# A nanobody against the sporulation regulator SpoIIID

The starting design is a nanobody of 120 residues set against SpoIIID, a transcriptional regulator of sporulation in Bacillota.

Target sequence: MQDHIRQRVLDISRHIIKTSATVRKTATLFGVSKSTVHKDVTERLPSINEQMALEVRKILDTNKAERHLRGGEATRKKYKEQEDSSLPGKDFPYS

Starting nanobody: QVQLQESGGGLVQPGGSLRLSCAASGSILKILDSGWYRQAPGKQREQVATIRRYGGAKYADSVKGRFTISRDNAKNTVYLQMNSLKPEDTAVYYCNARIMLRDDSPVDSWGQGTQVTVSS

In silico complex, binder last:
């Protein structure tokens, strides 16, 4: 694995762990495609740090579940939040 | 509270070279994207070169093969090596960067500019 790709994978992964950011927000922030972020954390990260890979996977699964819940709840509560905030150790919806 | 400080501008003869530097200071975690822009009197500001932290560089057609953008991540500094300078390169050169602060928030910042004058 090339060193610049390894560094990108680690930078992306640490950001997701620290902020619970979605794949979409991470891609925009880092100036890469969503598919690059996804491949980095699902295919490349395990060979670099298996523990980080599991942690990122848990965050991505949580984000996906929260997006589904928020989408289904929109008609009752009229959620309009793009993104509210990201606090360490507490899950908030990301849009 | 990020500051970008340009340096390295000046007066140079046609065919000469200059190296511009843009040093970032403040609560910086990393520079994500950066670039050099220029504005000649009476003209709009134009992009000269850009470089992405996780990607490559891009250049305006008018400077390809003569200018090289680079960065030193350890020094939080972006460079523009300008070779084979022409009178039409005369402008104020501005540094711009999108920066991740230590709290992981992004900011977009501009330097104050440095004058480059190419004349005999």
């Amino acid at each position: 694995m090339q060193d610049h790709i390894r560094q990108r994978v680690l930078d992306i992964s640490r950001h997701i762990i620290k902020t619970s950011a979605t794949v979409r927000k991470t891609a925009t922030l880092f100036g890469v495609s969503k598919s690059t972020v996804h491949k980095d954390v699902t295919e490349r990260l395990p060979s670099i740090n298996e523990q980080m890979a599991l942690e990122v996977r848990k965050i991505l699964d949580t984000n996906k579940a929260e997006r589904h819940l928020r989408g289904g709840e929109a008609t009752r509560k009229k959620y309009k939040e793009q993104e509210d905030s990201s606090l360490p150790g507490k899950d908030f919806p990301y849009s | 509270q990020v500051q970008l400080q340009e340096s390295g501008g000046g007066l140079v003869q046609p065919g000469g070279s200059l190296r511009l530097s843009c040093a970032a200071s403040g609560s910086i975690l990393k520079i994500l994207d950066s670039g050099w822009y220029r504005q000649a009197p009476g003209k709009q500001r134009e992009q000269v070169a850009t470089i992405r932290r996780y990607g490559g560089a891009k250049y305006a057609d008018s400077v390809k093969g003569r200018f090289t953008i680079s960065r030193d991540n350890a020094k939080n500094t972006v460079y523009l090596q300008m070779n084979s300078l022409k009178p039409e390169d005369t402008a104020v050169y501005y540094c711009n960067a999108r920066i991740m602060l230590r709290d992981d928030s992004p900011v977009d910042s501009w330097g104050q500019g440095t004058q480059v004058t190419v004349s005999s």

Residues are numbered sequentially along each chain, not by an antibody scheme. All three binding loops meet a largely helical surface. In CDR1, Leu32 rests on the target's Leu29, while Tyr54 in CDR2 lies against the target's Arg8, Asp11 and Phe30. CDR3 stretches from the target's Leu29 and Phe30 to its His15, Lys18 and Thr19.

Every structure and outcome here is a computed prediction, with no binding measurements behind it. Each variant is made from, and compared with, the best design so far, called the reference.

## CDR3 and its CDR1 neighbours

The first variant combines Leu32 to Val with Asp104 to Ser. Leu32 touches the target's Leu29, and Asp104 contacts its His15, Lys18 and Thr19, with a hydrogen bond to the histidine and a salt bridge to the lysine. The variant is predicted to bind far more weakly and cannot be placed reliably. Shorter side chains may fail to reach their partners, but neither mutation can be singled out.

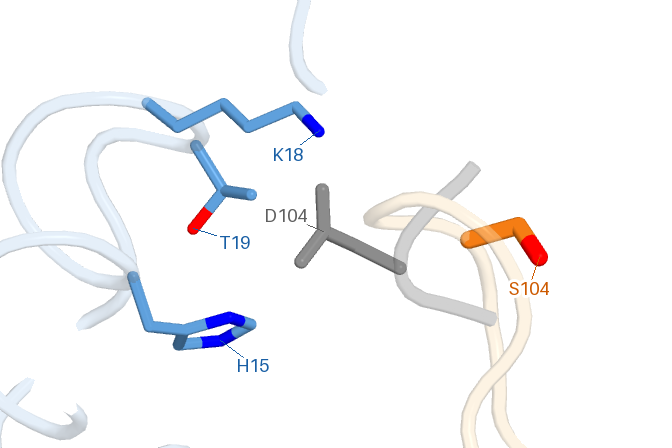
Asp104 to Ser on the earlier pose, with the old side chain gray, the new one orange and the target's His15, Lys18 and Thr19 blue. Each close-up shows one of several predicted models, with close polar atoms joined by dashes; only those that persist from model to model count as bonds in the text.

Met100 to Ile changes a residue lying on the target's Leu29 and Phe30. The modelled interaction gets much weaker, leaving no dependable pose. Isoleucine is also hydrophobic, so the patch probably needs methionine's length and flexibility as well.

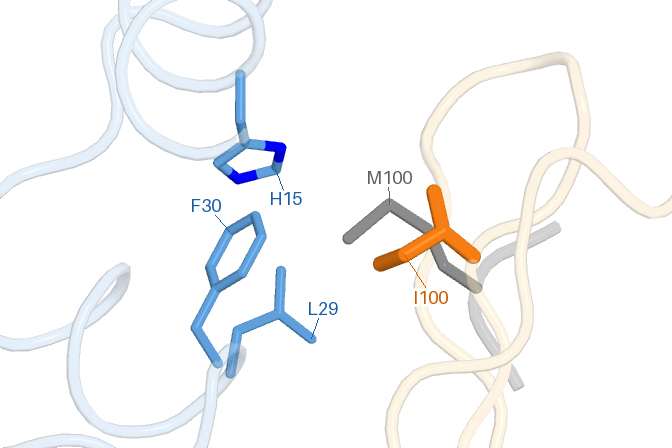
Met100 to Ile near the target's His15, Leu29 and Phe30.

Asp104 to Leu replaces the partner of the target's His15, Lys18 and Thr19 with a nonpolar residue of similar size. It is far inferior by the score, and its placement is uncertain. Leucine can form neither the hydrogen bond nor the salt bridge, which may explain the loss.

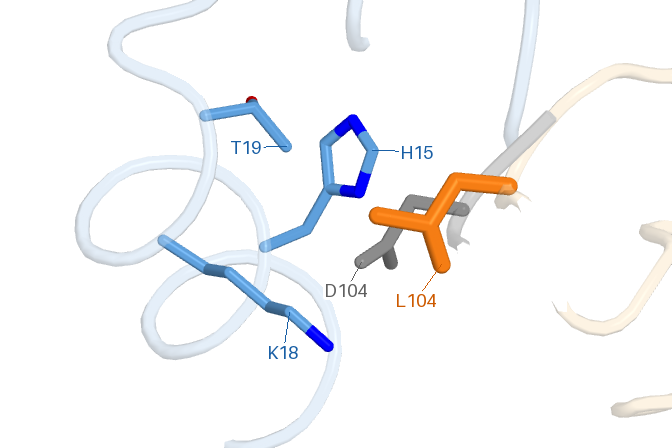
Asp104 to Leu beside the target's His15, Lys18 and Thr19.

Gly35 to Asn comes together with Arg98 to Leu. Gly35 has no lasting target contact, while Arg98 hydrogen-bonds to the backbone of the target's Leu29. The pair is predicted to boost binding, and this variant becomes the reference. The pose shifts: Asn35 makes no steady contact, Leu98 only grazes Leu29, and the binder's Asp104 no longer lies against His15. These contacts do not explain the gain, and the credit cannot be divided.

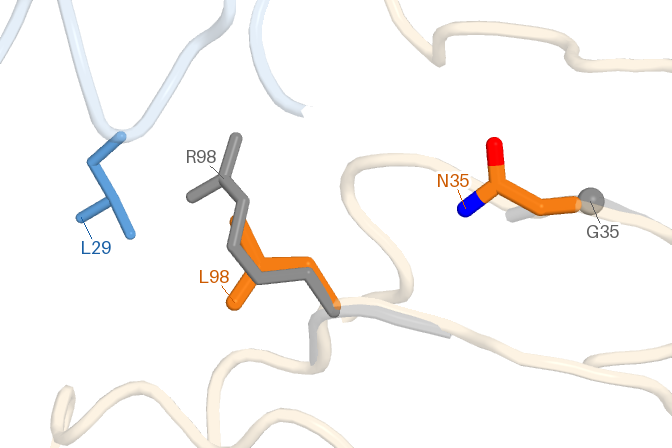
Arg98 to Leu and Gly35 to Asn, with the old binder laid onto the new pose and the target's Leu29 drawn.

## The CDR1 and CDR2 side

Asp33 to Arg reverses the charge of a CDR1 residue with no steady target contact. Predicted binding is much weaker, with no trustworthy pose. No lost contact accounts for this, though the larger, positive side chain might disturb the loop.

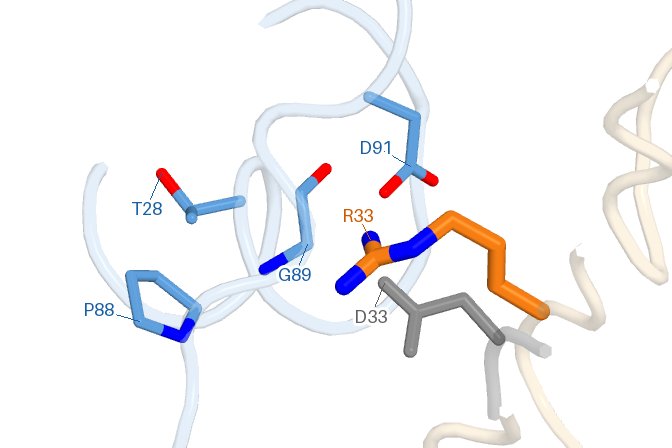
Asp33 to Arg with the target's Thr28, Pro88, Gly89 and Asp91.

Tyr54 to Asp alters the residue that lies against the target's Arg8, Asp11 and Phe30 and hydrogen-bonds to Asp11. By the score the variant is far inferior, and the complex becomes uncertain. The likely causes are the missing ring and a negative charge brought close to Asp11.

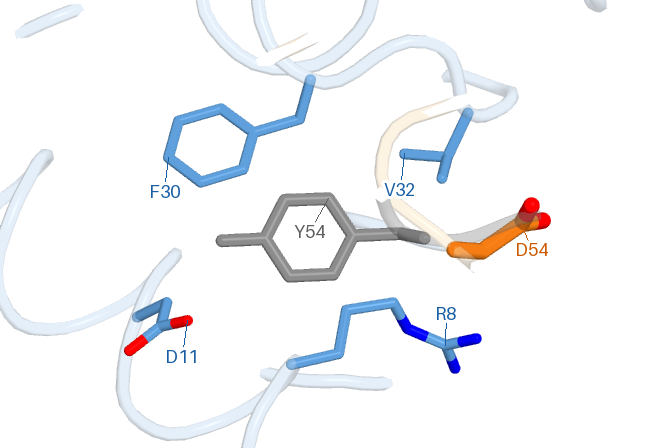
Tyr54 to Asp on the earlier pose, among the target's Arg8, Asp11, Phe30 and Val32.

Lys30 to Met removes a charge that, in the current reference, forms a salt bridge with the target's Asp11. This variant is predicted to bind more tightly and takes over as the reference. In a shifted pose, Met30 lies against Asp11 and the binder's Leu32 gains contact with the target's Phe30. The improved hydrophobic contact may outweigh the salt bridge, since such bridges often contribute little when exposed to water.

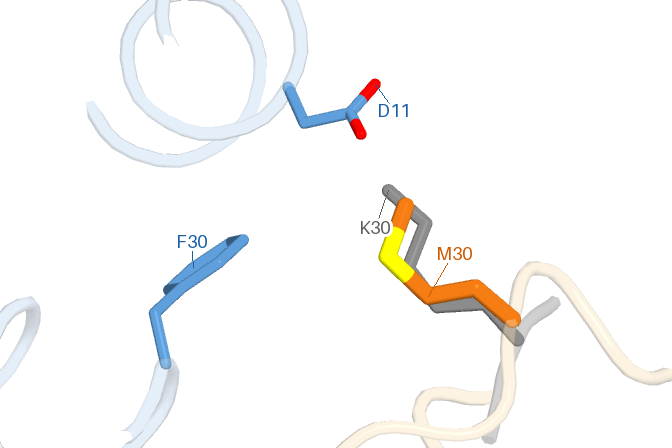
Lys30 to Met next to the target's Asp11 and Phe30.

## CDR3 along the His15 helix

Asp104 to His changes a residue that now touches only Lys18 and Thr19 of the target. The modelled interaction gets stronger, so His104 joins Met30, Asn35 and Leu98 in the reference. The pose adjusts, and His104 keeps both contacts while also resting on the target's His15 and hydrogen-bonding to it. A polar ring probably suits this site because it offers a flat surface and a hydrogen bond together.

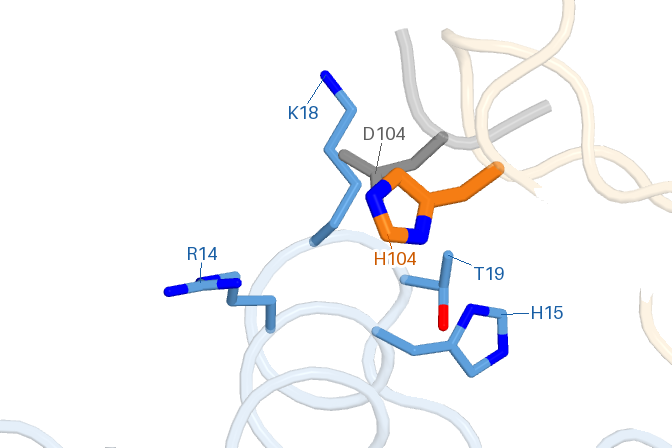
Asp104 to His against the target's Arg14, His15, Lys18 and Thr19.

Met100 to Ser shortens a side chain that now spans the target's His15, Leu29 and Phe30. The mutation is predicted to diminish binding greatly, and no reliable pose emerges. As with isoleucine, reach seems to matter, and serine gives up hydrophobic surface too.

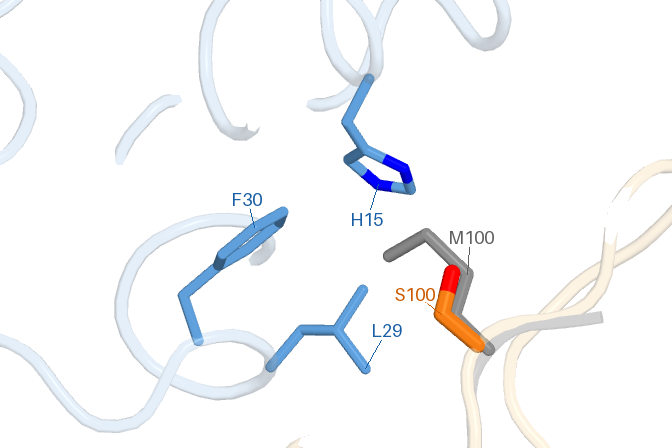
Met100 to Ser on the earlier pose, with the target's His15, Leu29 and Phe30.

His104 to Gly deletes the ring that meets the target's His15, Lys18 and Thr19. The variant is inferior by the score. Gly104 merely brushes those residues in a shifted pose, while the binder's Arg102 gains a backbone hydrogen bond to Lys18. That bond apparently does not make up for the ring.

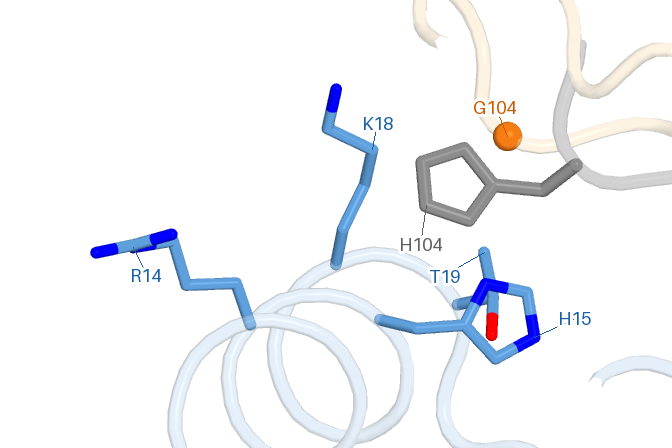
His104 to Gly by the target's Arg14, His15, Lys18 and Thr19.

## The Asp11 and His15 regions

Arg53 to His affects a CDR2 residue in only faint contact with the target's Asp11. The modelled interaction gets weaker. The pose moves, and His53 holds no steady contact. Arginine may supply a useful attraction to Asp11 even without close contact.

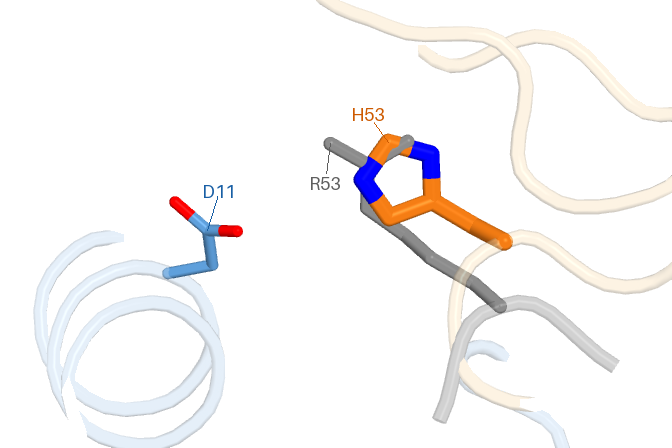
Arg53 to His near the target's Asp11.

Tyr54 to Glu is paired with Pro106 to Arg. The tyrosine contacts the target's Arg8, Asp11 and Phe30, and the proline rests on its Leu29. This variant is predicted to bind far more weakly and has no convincing placement. Both mutations trade a ring for a charge, and either could be responsible.

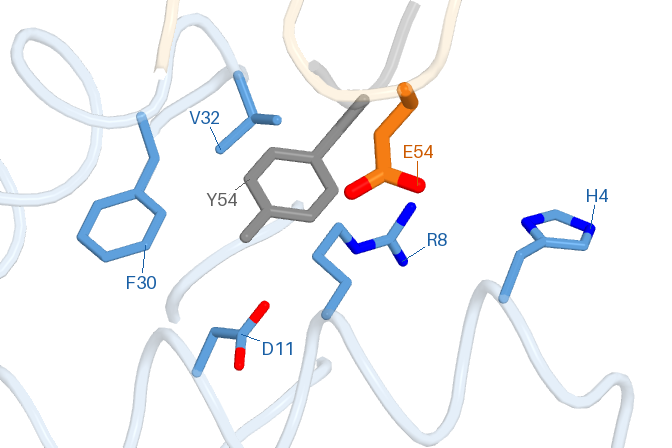
Tyr54 to Glu on the earlier pose, with the target's His4, Arg8, Asp11, Phe30 and Val32.

His104 to Glu puts an acid in place of the ring that hydrogen-bonds to the target's His15 and touches Lys18 and Thr19. It is predicted to diminish binding. Although the pose shifts, Glu104 keeps the same partners and the hydrogen bond, so the contacts alone do not explain the drop. The ring may simply fit better.

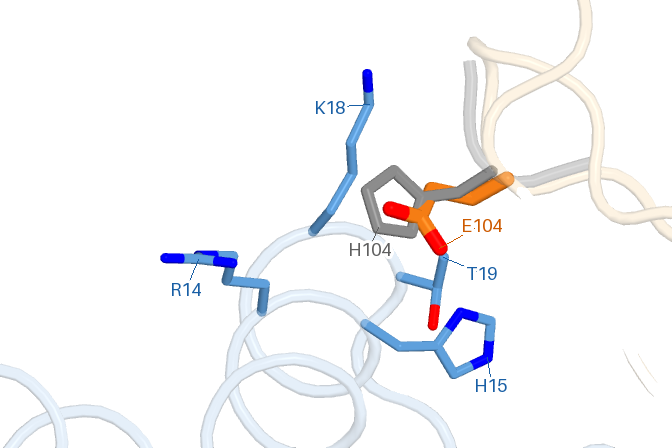
His104 to Glu beside the target's Arg14, His15, Lys18 and Thr19.

Met30 to Val shortens the side chain lying against the target's Asp11. The variant is predicted to bind more weakly. Val30 makes no lasting contact, and as the pose shifts, the binder's Leu98 loses its contact with the target's Leu29. Methionine's advantage therefore seems to depend on length as well as a nonpolar character.

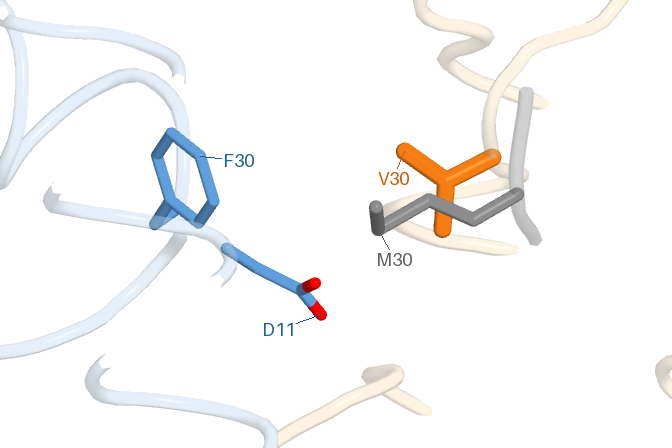
Met30 to Val near the target's Asp11 and Phe30.

His104 to Thr places a small, branched polar residue where histidine meets the target's His15, Lys18 and Thr19. The modelled interaction gets much weaker. Thr104 still touches Lys18 and Thr19 but loses His15 and the hydrogen bond. That loss probably contributes, though it does not explain why threonine fares worse than glycine.

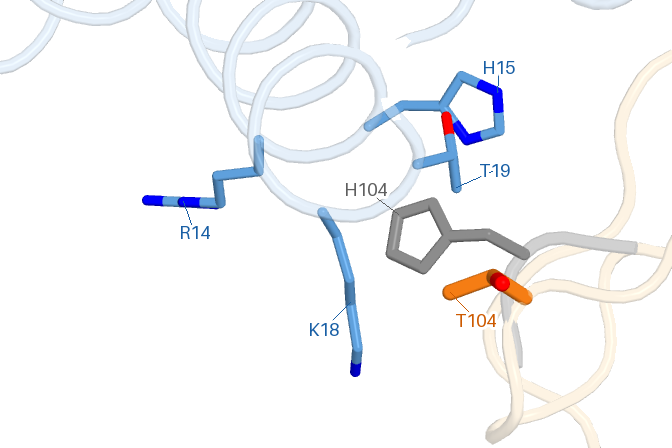
His104 to Thr with the target's Arg14, His15, Lys18 and Thr19.

Tyr54 to Glu, on its own, replaces the ring that contacts the target's Arg8, Asp11 and Phe30. The result is far inferior by the score, with no credible pose. Like aspartate, glutamate probably suffers from lost aromatic contact and repulsion by Asp11. This mutation alone could account for the earlier paired result, leaving the effect of Pro106 to Arg unknown.

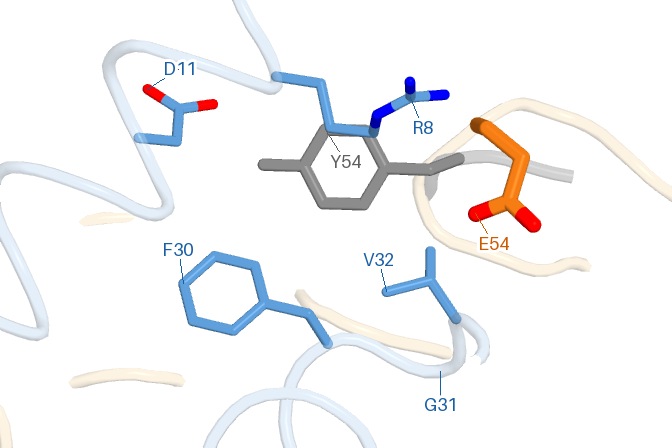
Tyr54 to Glu on the earlier pose, among the target's Arg8, Asp11, Phe30, Gly31 and Val32.

Leu98 to Arg is combined with His104 to Gly. Leu98 rests on the target's Leu29, and His104 on its His15, Lys18 and Thr19. Together they are predicted to diminish binding. In a shifted pose, Arg98 regains its hydrogen bond to the Leu29 backbone, the binder's Arg102 gains a backbone bond to Lys18, and Gly104 only skims His15, Lys18 and Leu29. Glycine alone was also inferior, so arginine does not rescue it, but its own effect remains unclear.

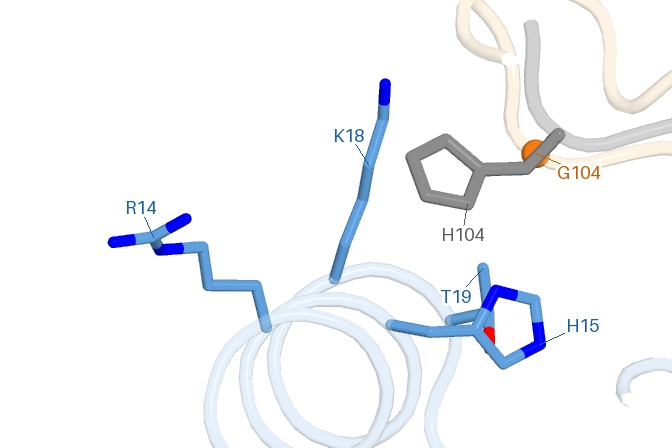
His104 to Gly near the target's Arg14, His15, Lys18 and Thr19.

## The interface as a whole

The best design carries Lys30 to Met, Gly35 to Asn, Arg98 to Leu and Asp104 to His. It is far superior to the start by the score, and its interface is predicted with confidence.

Final nanobody: QVQLQESGGGLVQPGGSLRLSCAASGSILMILDSNWYRQAPGKQREQVATIRRYGGAKYADSVKGRFTISRDNAKNTVYLQMNSLKPEDTAVYYCNALIMLRDHSPVDSWGQGTQVTVSS

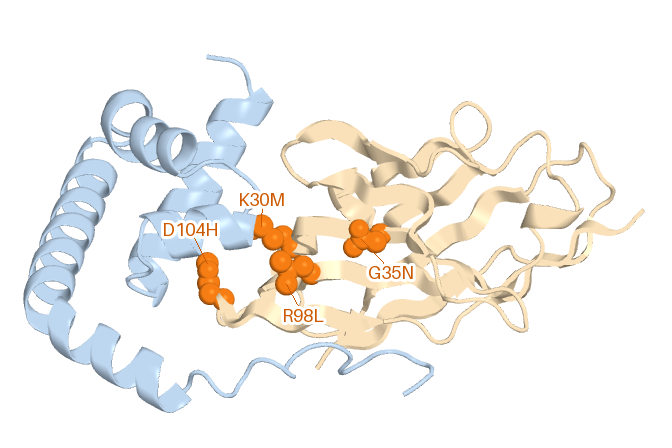
The final complex, with the target pale blue, the binder pale orange and side chains that differ from the start as orange spheres.

The predictions favor hydrophobic cover over the target's Leu29 and Phe30, supplied by the binder's Leu32, Leu98, Met100 and Pro106. The evidence is clearest at position 100, where long, flexible methionine far outdoes isoleucine and serine. Leu98 arrived with Asn35, so their separate merits are unresolved. Framework residues Arg45 and Trp110 also touch the target's Phe92, but neither was varied.

Around the target's Asp11, the predictions favor tyrosine at binder position 54, methionine at 30 and arginine at 53. Against its His15, Lys18 and Thr19, they prefer histidine at 104, a ring that can also hydrogen-bond. They argue against acids at 54, short or branched residues at 30 and 100, arginine at 33, and small, purely nonpolar or acidic side chains at 104.